User: The target is a pyridoxamine 5'-phosphate oxidase family protein from a Chloroflexota bacterium, possibly a single domain of it, and the binder is a nanobody.

Target sequence: MCRVCGRLPRHRPSAPPGHHEDSPPKRGFAMIVLTEEMRTAVNNALDDGHPVISTSVGGDGQPSLAFFGSTQVYSDDQLAVWVRNREGGFLQRIASNPHVAFLYRNPDFSQMWQFHGRARVVDDQQARDTIYDNSDKRERDRDPDRQGVAVVIDLDRVIERGQVTMER

Starting nanobody: QVQLQESGGGLVQPGGSLRLSCAASGSISSFLFMGWYRQAPGKQREQVATIFEGGSTNYADSVKGRFTISRDNAKNTVYLQMNSLKPEDTAVYYCNALFFYRGGGVEASWGQGTQVTVSS

Computed backbone of the complex, before any changes:
């Protein structure tokens, strides 16, 4: 059964008519700023029993789905994951096509979010340490020597119950 | 930015051989993996072969035993030796890789493609 698509508008009011010559259109609720609710939910998703599902599409065009227990909010407009398998398909898929989507669902609070973005490997040691340390202990215990790969997802849009609510 | 340059494609008869090369340019310290994809007209692109930083390799079932991927780290170059070529190997072959830059940073890149045609 299709999980409910939230078709009712969650629209914010349109920006008032612009004013400036040469100014770009006013930016408002379309900018991506992950909320505290999203941060709490995503960062606790594994413990809450609602692990985030990732999707990636490689060079062959075939979508692949996986749970990433290390999924976390990295900044106001980025997610991150710690990828333990350096030879796995996820890294190969994002190298061939960086576009990814992450799904979080918790029906107990009527939460259903998709995070669309572009994934990239990062090798900065501070970023690696931050992403590893913020991963669930179970994920860290499976990689005590930090042999994995840090991946940041630069978000392009957030979809809540079928409606785009934030966009780059 | 890392740039990948493929070479070695061409026309060959069934049963013949070709060796493709993919040379990476730029200030590169190492790679996580380098590999080959191919796309025949009207078909989805498919992975062909991959070589990882530790030396392990993967091959598509359709090329196992006929194709060999190898690398020369000093030249930042990966090779695909293609033996016992068949008409169904006809495709554009693309190199794809994930590199670490000297001094930090990492990037993924595609080559431009090289045509391989297997026909009598």
């Amino acid at each position: 059964m299709c999980r409910v698509c939230g078709r009712l508008p969650r629209h914010r009011p349109s920006a008032p008519p612009g004013h400036h010559e040469d100014s770009p259109p006013k930016r408002g609720f379309a900018m991506i700023v992950l909320t505290e609710e999203m941060r709490t939910a995503v960062n606790n998703a594994l413990d809450d029993g609602h692990p985030v599902i990732s999707t990636s599409v490689g060079g062959d065009g075939q979508p692949s789905l996986a749970f990433f227990g290390s999924t976390q909010v990295y900044s106001d407009d980025q997610l991150a994951v710690w990828v333990r398998n350096r030879e796995g398909g996820f890294l190969q898929r994002i190298a061939s096509n960086p576009h990814v989507a992450f799904l979080y669902r918790n029906p107990d609070f009527s939460q259903m979010w998709q995070f669309h973005g572009r994934a990239r490997v990062v090798d900065d040691q501070q970023a690696r340490d931050t992403i590893y340390d913020n991963s669930d202990k179970r994920e860290r215990d499976r990689d005590p020597d930090r042999q994995g790969v840090a991946v940041v997802i630069d978000l392009d849009r957030v979809i809540e119950r079928g409606q785009v609510t934030m966009e780059r | 930015q890392v740039q990948l340059q493929e070479s070695g494609g061409g026309l060959v008869q069934p049963g013949g051989s070709l060796r493709l090369s993919c040379a990476a340019s730029g200030s590169i310290s190492s790679f996580l993996f380098m590999g080959w994809y191919r796309q025949a007209p009207g078909k989805q692109r498919e992975q062909v072969a991959t070589i990882f930083e530790g030396g392990s390799t993967n091959y598509a079932d359709s090329v196992k035993g006929r194709f060999t991927i190898s690398r020369d780290n000093a030249k930042n170059t990966v090779y695909l030796q293609m033996n016992s070529l068949k008409p169904e190997d006809t495709a554009v072959y693309y190199c794809n890789a994930l590199f670490f830059y000297r001094g930090g940073g990492v990037e993924a890149s595609w080559g431009q493609g090289t045509q391989v045609t297997v026909s009598s």

Where does the nanobody sit?

Expert: It covers the target's helical residues L91, Q92, A95 and S96, the strand residue V121, and loop residues including G59, R86, E87, V122 and D123. Numbering runs sequentially along each chain, without an antibody scheme. Every structure and binding effect here is computed, and none is measured. Each variant is built on and compared with the best design so far, the incumbent.

User: What does N96Y do in the nanobody's CDR3?

Expert: N96 hydrogen-bonds to the backbone of target A95 and rests against S96. The substitution is predicted to be severely damaging, and the model finds no reliable binding arrangement. Tyrosine is probably too bulky for a spot where a short amide reaches the helix backbone.

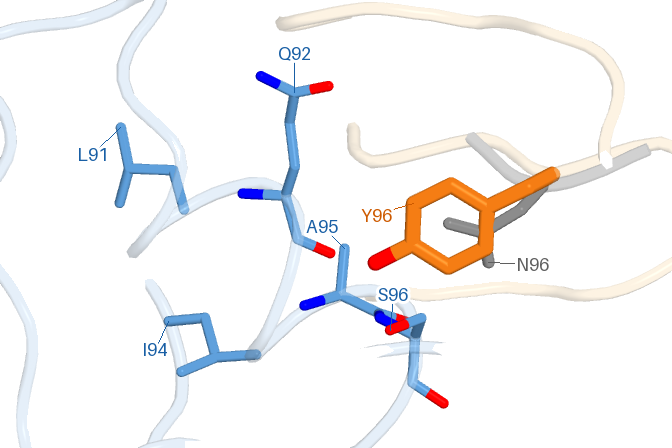
N96Y overlaid on the incumbent's pose near target A95 and S96, with the old side chain gray, the new one orange and target residues blue. Each close-up shows one of several predicted models, with close polar atoms joined by dashes; the discussion ignores those that don't recur across predictions.

User: And T50S, in CDR2?

Expert: T50 only grazes target Q92. Serine is predicted to be damaging. It still grazes Q92, and the binder gains a G54 backbone hydrogen bond to E87 and L98 packing against A95, but its F33 loses target L91. Threonine's methyl group may help position the neighbouring side chains.

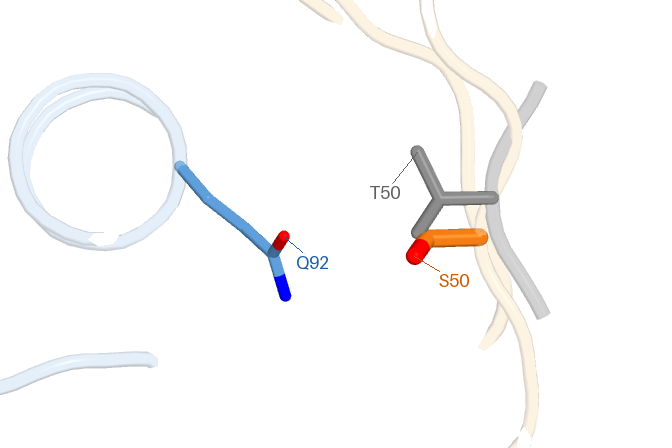
T50S beside target Q92.

User: What about Y101R, in CDR3?

Expert: Y101 has no lasting contact with the target. Arginine is predicted to be advantageous, and this variant becomes the incumbent. R101 makes no lasting contact either, though binder L98 now meets A95. That contact also appears with T50S, so it is an incomplete explanation. Positive charge may suit a loop lying near the target's acidic D123.

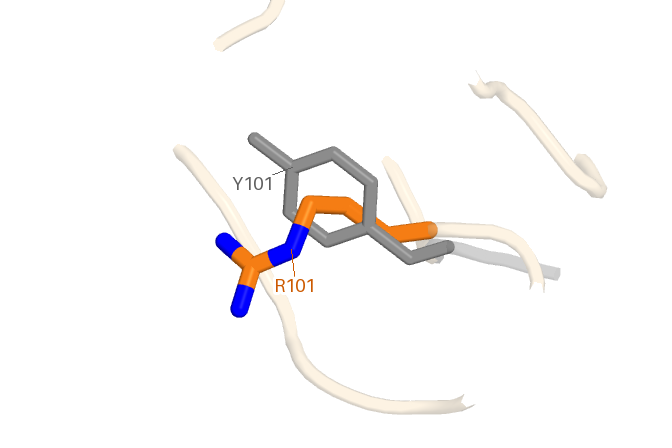
Y101R, with no target residue close enough to draw.

User: With R101 in place, how does V106F fare?

Expert: V106, in CDR3, lies against target V121 and D123. The prediction is that phenylalanine is severely damaging. It touches the same residues, but binder L98 comes away from A95, suggesting that the ring displaces the loop.

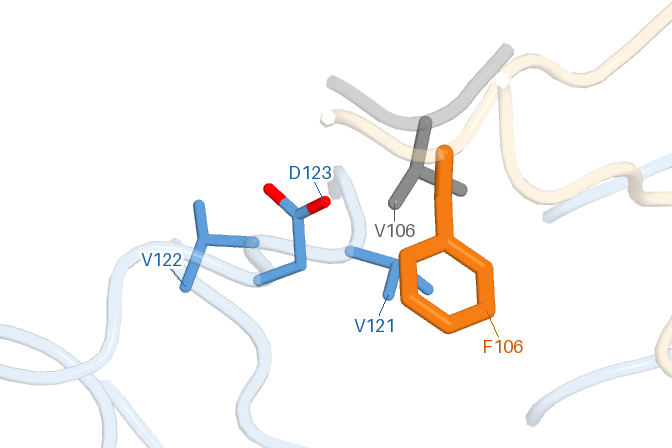
V106F with target V121, V122 and D123.

User: What happens to N96Y on this background?

Expert: N96 still bonds to the target's A95 backbone and touches S96. Again the substitution is predicted to be severely damaging, with no dependable pose. R101 apparently does nothing to ease the fit.

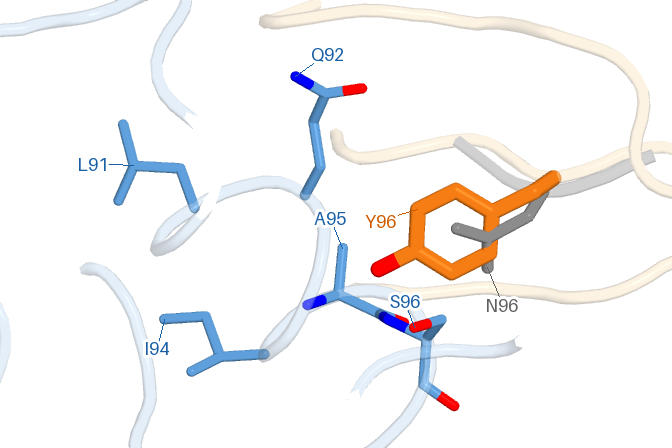
N96Y overlaid on the incumbent's pose near target A95 and S96.

User: What does F52T do in CDR2?

Expert: The F52 ring rests on target E87 and Q92. Replacing it with threonine is predicted to be damaging. T52 touches and hydrogen-bonds to E87, and the binder's G54 backbone bonds there too, but binder E53 now sits near that like charge. Position 52 loses Q92, as do the hydrogen bonds from binder Q47 and T50, and F33 leaves L91. The ring seems to support a network worth more than the new bonds.

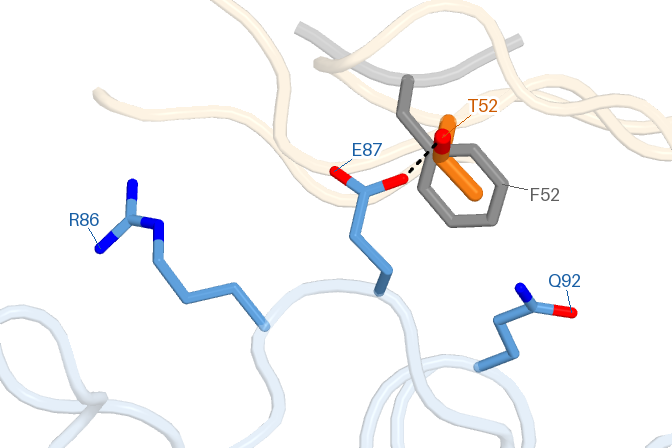
F52T with target R86, E87 and Q92.

User: And G105S, in CDR3?

Expert: The backbone of G105 hydrogen-bonds to target D123. Serine here is predicted to be severely damaging. The bond disappears and S105 keeps no stable contact. Glycine may permit a backbone shape or close approach that even a small side chain prevents.

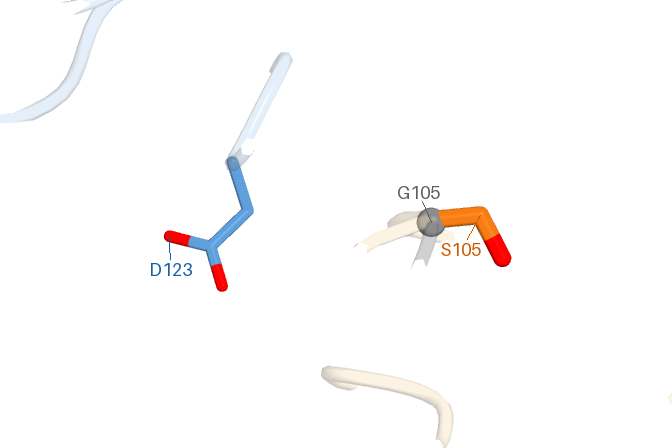
G105S beside target D123.

User: How does F52Q compare?

Expert: It replaces the same ring on target E87 and Q92, and is predicted to be severely damaging. Binder Q52 touches only E87. Although L98 reaches target V121, F33 loses L91, and Q47 and T50 lose their bonds to the target's Q92. A flexible amide likely cannot stand in for a broad, flat surface.

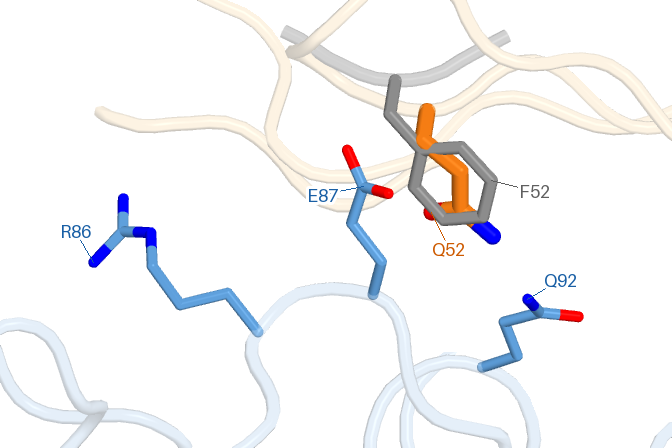
F52Q with target R86, E87 and Q92.

User: What about V106K?

Expert: Valine sits against target V121 and D123. Lysine is predicted to be severely damaging, leaving no trustworthy pose. Although D123 could attract a positive charge, a long charged chain probably fits poorly beside the nonpolar V121.

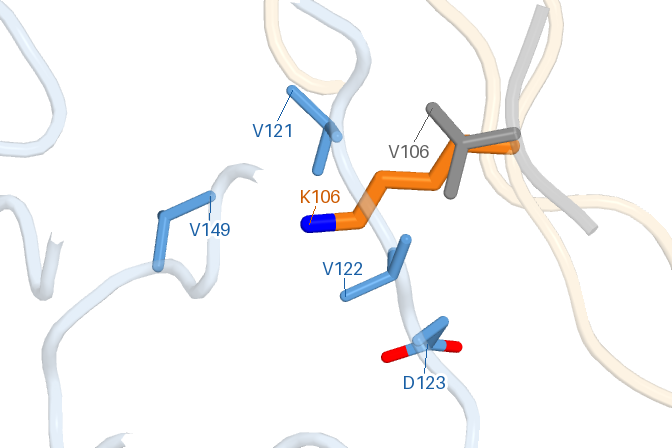
V106K with target V121, V122, D123 and V149.

User: What does L32T do in CDR1?

Expert: L32 leans on target R86. Severe damage is predicted for threonine, and the complex has no convincing arrangement. Leucine plausibly covers the nonpolar stretch of the arginine side chain, which a shorter, more polar residue would do poorly.

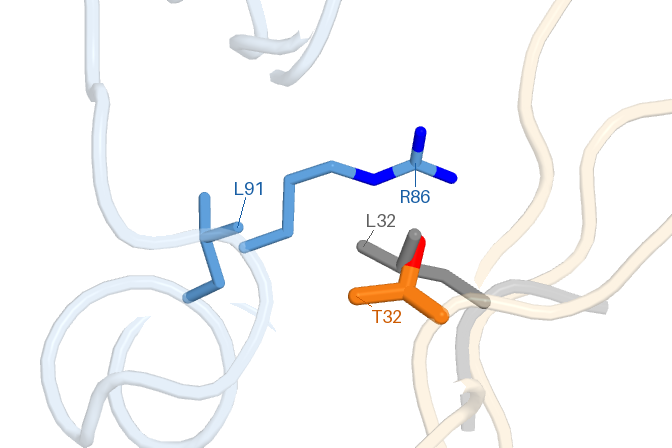
L32T with target R86 and L91.

User: And G104E, in CDR3?

Expert: G104 just brushes target D123. Glutamate is predicted to be damaging. It finds no lasting partner, and the binder loses the hydrogen bonds from G105 to D123 and from T50 to Q92. Repulsion from D123 or the loss of glycine's flexibility could be responsible.

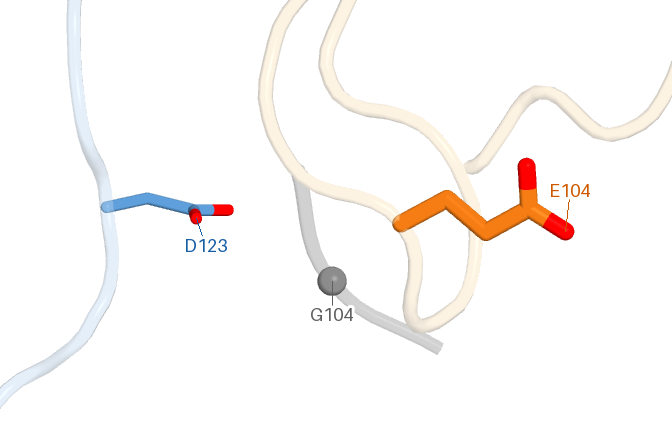
G104E beside target D123.

User: What about N58K, in CDR2?

Expert: N58 has no persistent target contact. Lysine is predicted to be advantageous, so the incumbent now carries K58 and R101. K58 also lacks a persistent contact, while binder L98 gains packing against V121. Longer-range attraction to target E87 is possible, but the contacts do not establish a cause.

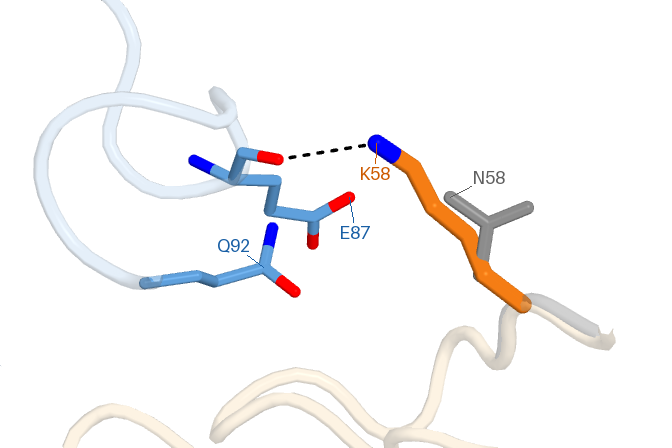
N58K with target E87 and Q92.

User: How does F52G fare on that design?

Expert: F52 still lies across target E87 and Q92. Removing its side chain is predicted to be severely damaging. G52 merely skims E87. Binder T50 packs against Q92 and the G54 backbone bonds to E87, while L98 loses V121. The neighbours seem unable to make up for the missing ring.

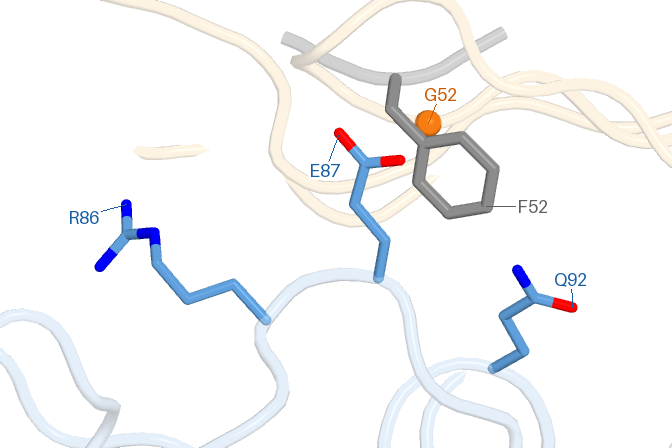
F52G with target R86, E87 and Q92.

User: And F33T, in CDR1?

Expert: F33 spans L91, Q92 and A95 on the target helix. This substitution is predicted to be severely damaging, and no credible pose emerges. Threonine is probably too small and polar to cover that largely nonpolar patch.

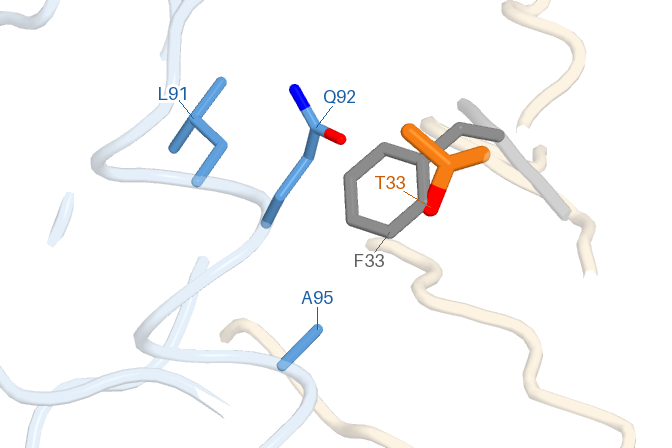
F33T overlaid on the incumbent's pose near target L91, Q92 and A95.

User: What does V106L do?

Expert: In this incumbent, V106 touches target V121, V122 and D123. Leucine is predicted to be severely damaging. It keeps those partners, but binder L98 loses A95, as with phenylalanine. Being nonpolar seems insufficient here, and valine's compact, branched shape probably matters.

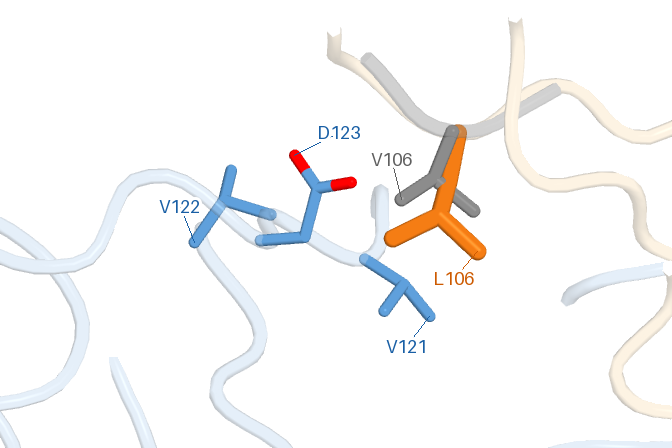
V106L with target V121, V122 and D123.

User: Which design is best overall?

Expert: The one combining Y101R and N58K, which is predicted to be far better than the start.

Final nanobody: QVQLQESGGGLVQPGGSLRLSCAASGSISSFLFMGWYRQAPGKQREQVATIFEGGSTKYADSVKGRFTISRDNAKNTVYLQMNSLKPEDTAVYYCNALFFRRGGGVEASWGQGTQVTVSS

Its interface is modelled with confidence, though neither substituted residue makes a steady target contact.

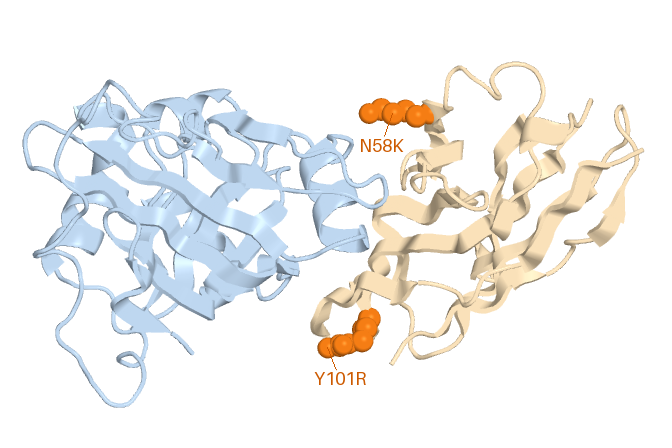
The whole final complex, with the target pale blue, the binder pale orange and the side chains that differ from the start as orange spheres.

User: What does this target want from a binder?

Expert: The predictions favor aromatic rings at binder positions 33 and 52, covering the target helix and E87, and leucine at 32 against R86 and L91. They favor asparagine at 96 for the A95 backbone, threonine at 50 beside Q92, glycines at 104 and 105 near D123, and valine at 106 against V121. Positive side chains help at 58 and 101, outside the direct contacts.

Other contacts go untested by substitution: binder E53 forms a salt bridge with R86, Q47 and S56 hydrogen-bond to Q92 and E87, L98 spans A95 and V121, and framework Y37, R45 and W110 meet G59 or S96.

The predictions argue against shrinking 32, 33, 50 or 52, adding bulk at 96, 105 or 106, and placing an acidic side chain at 104.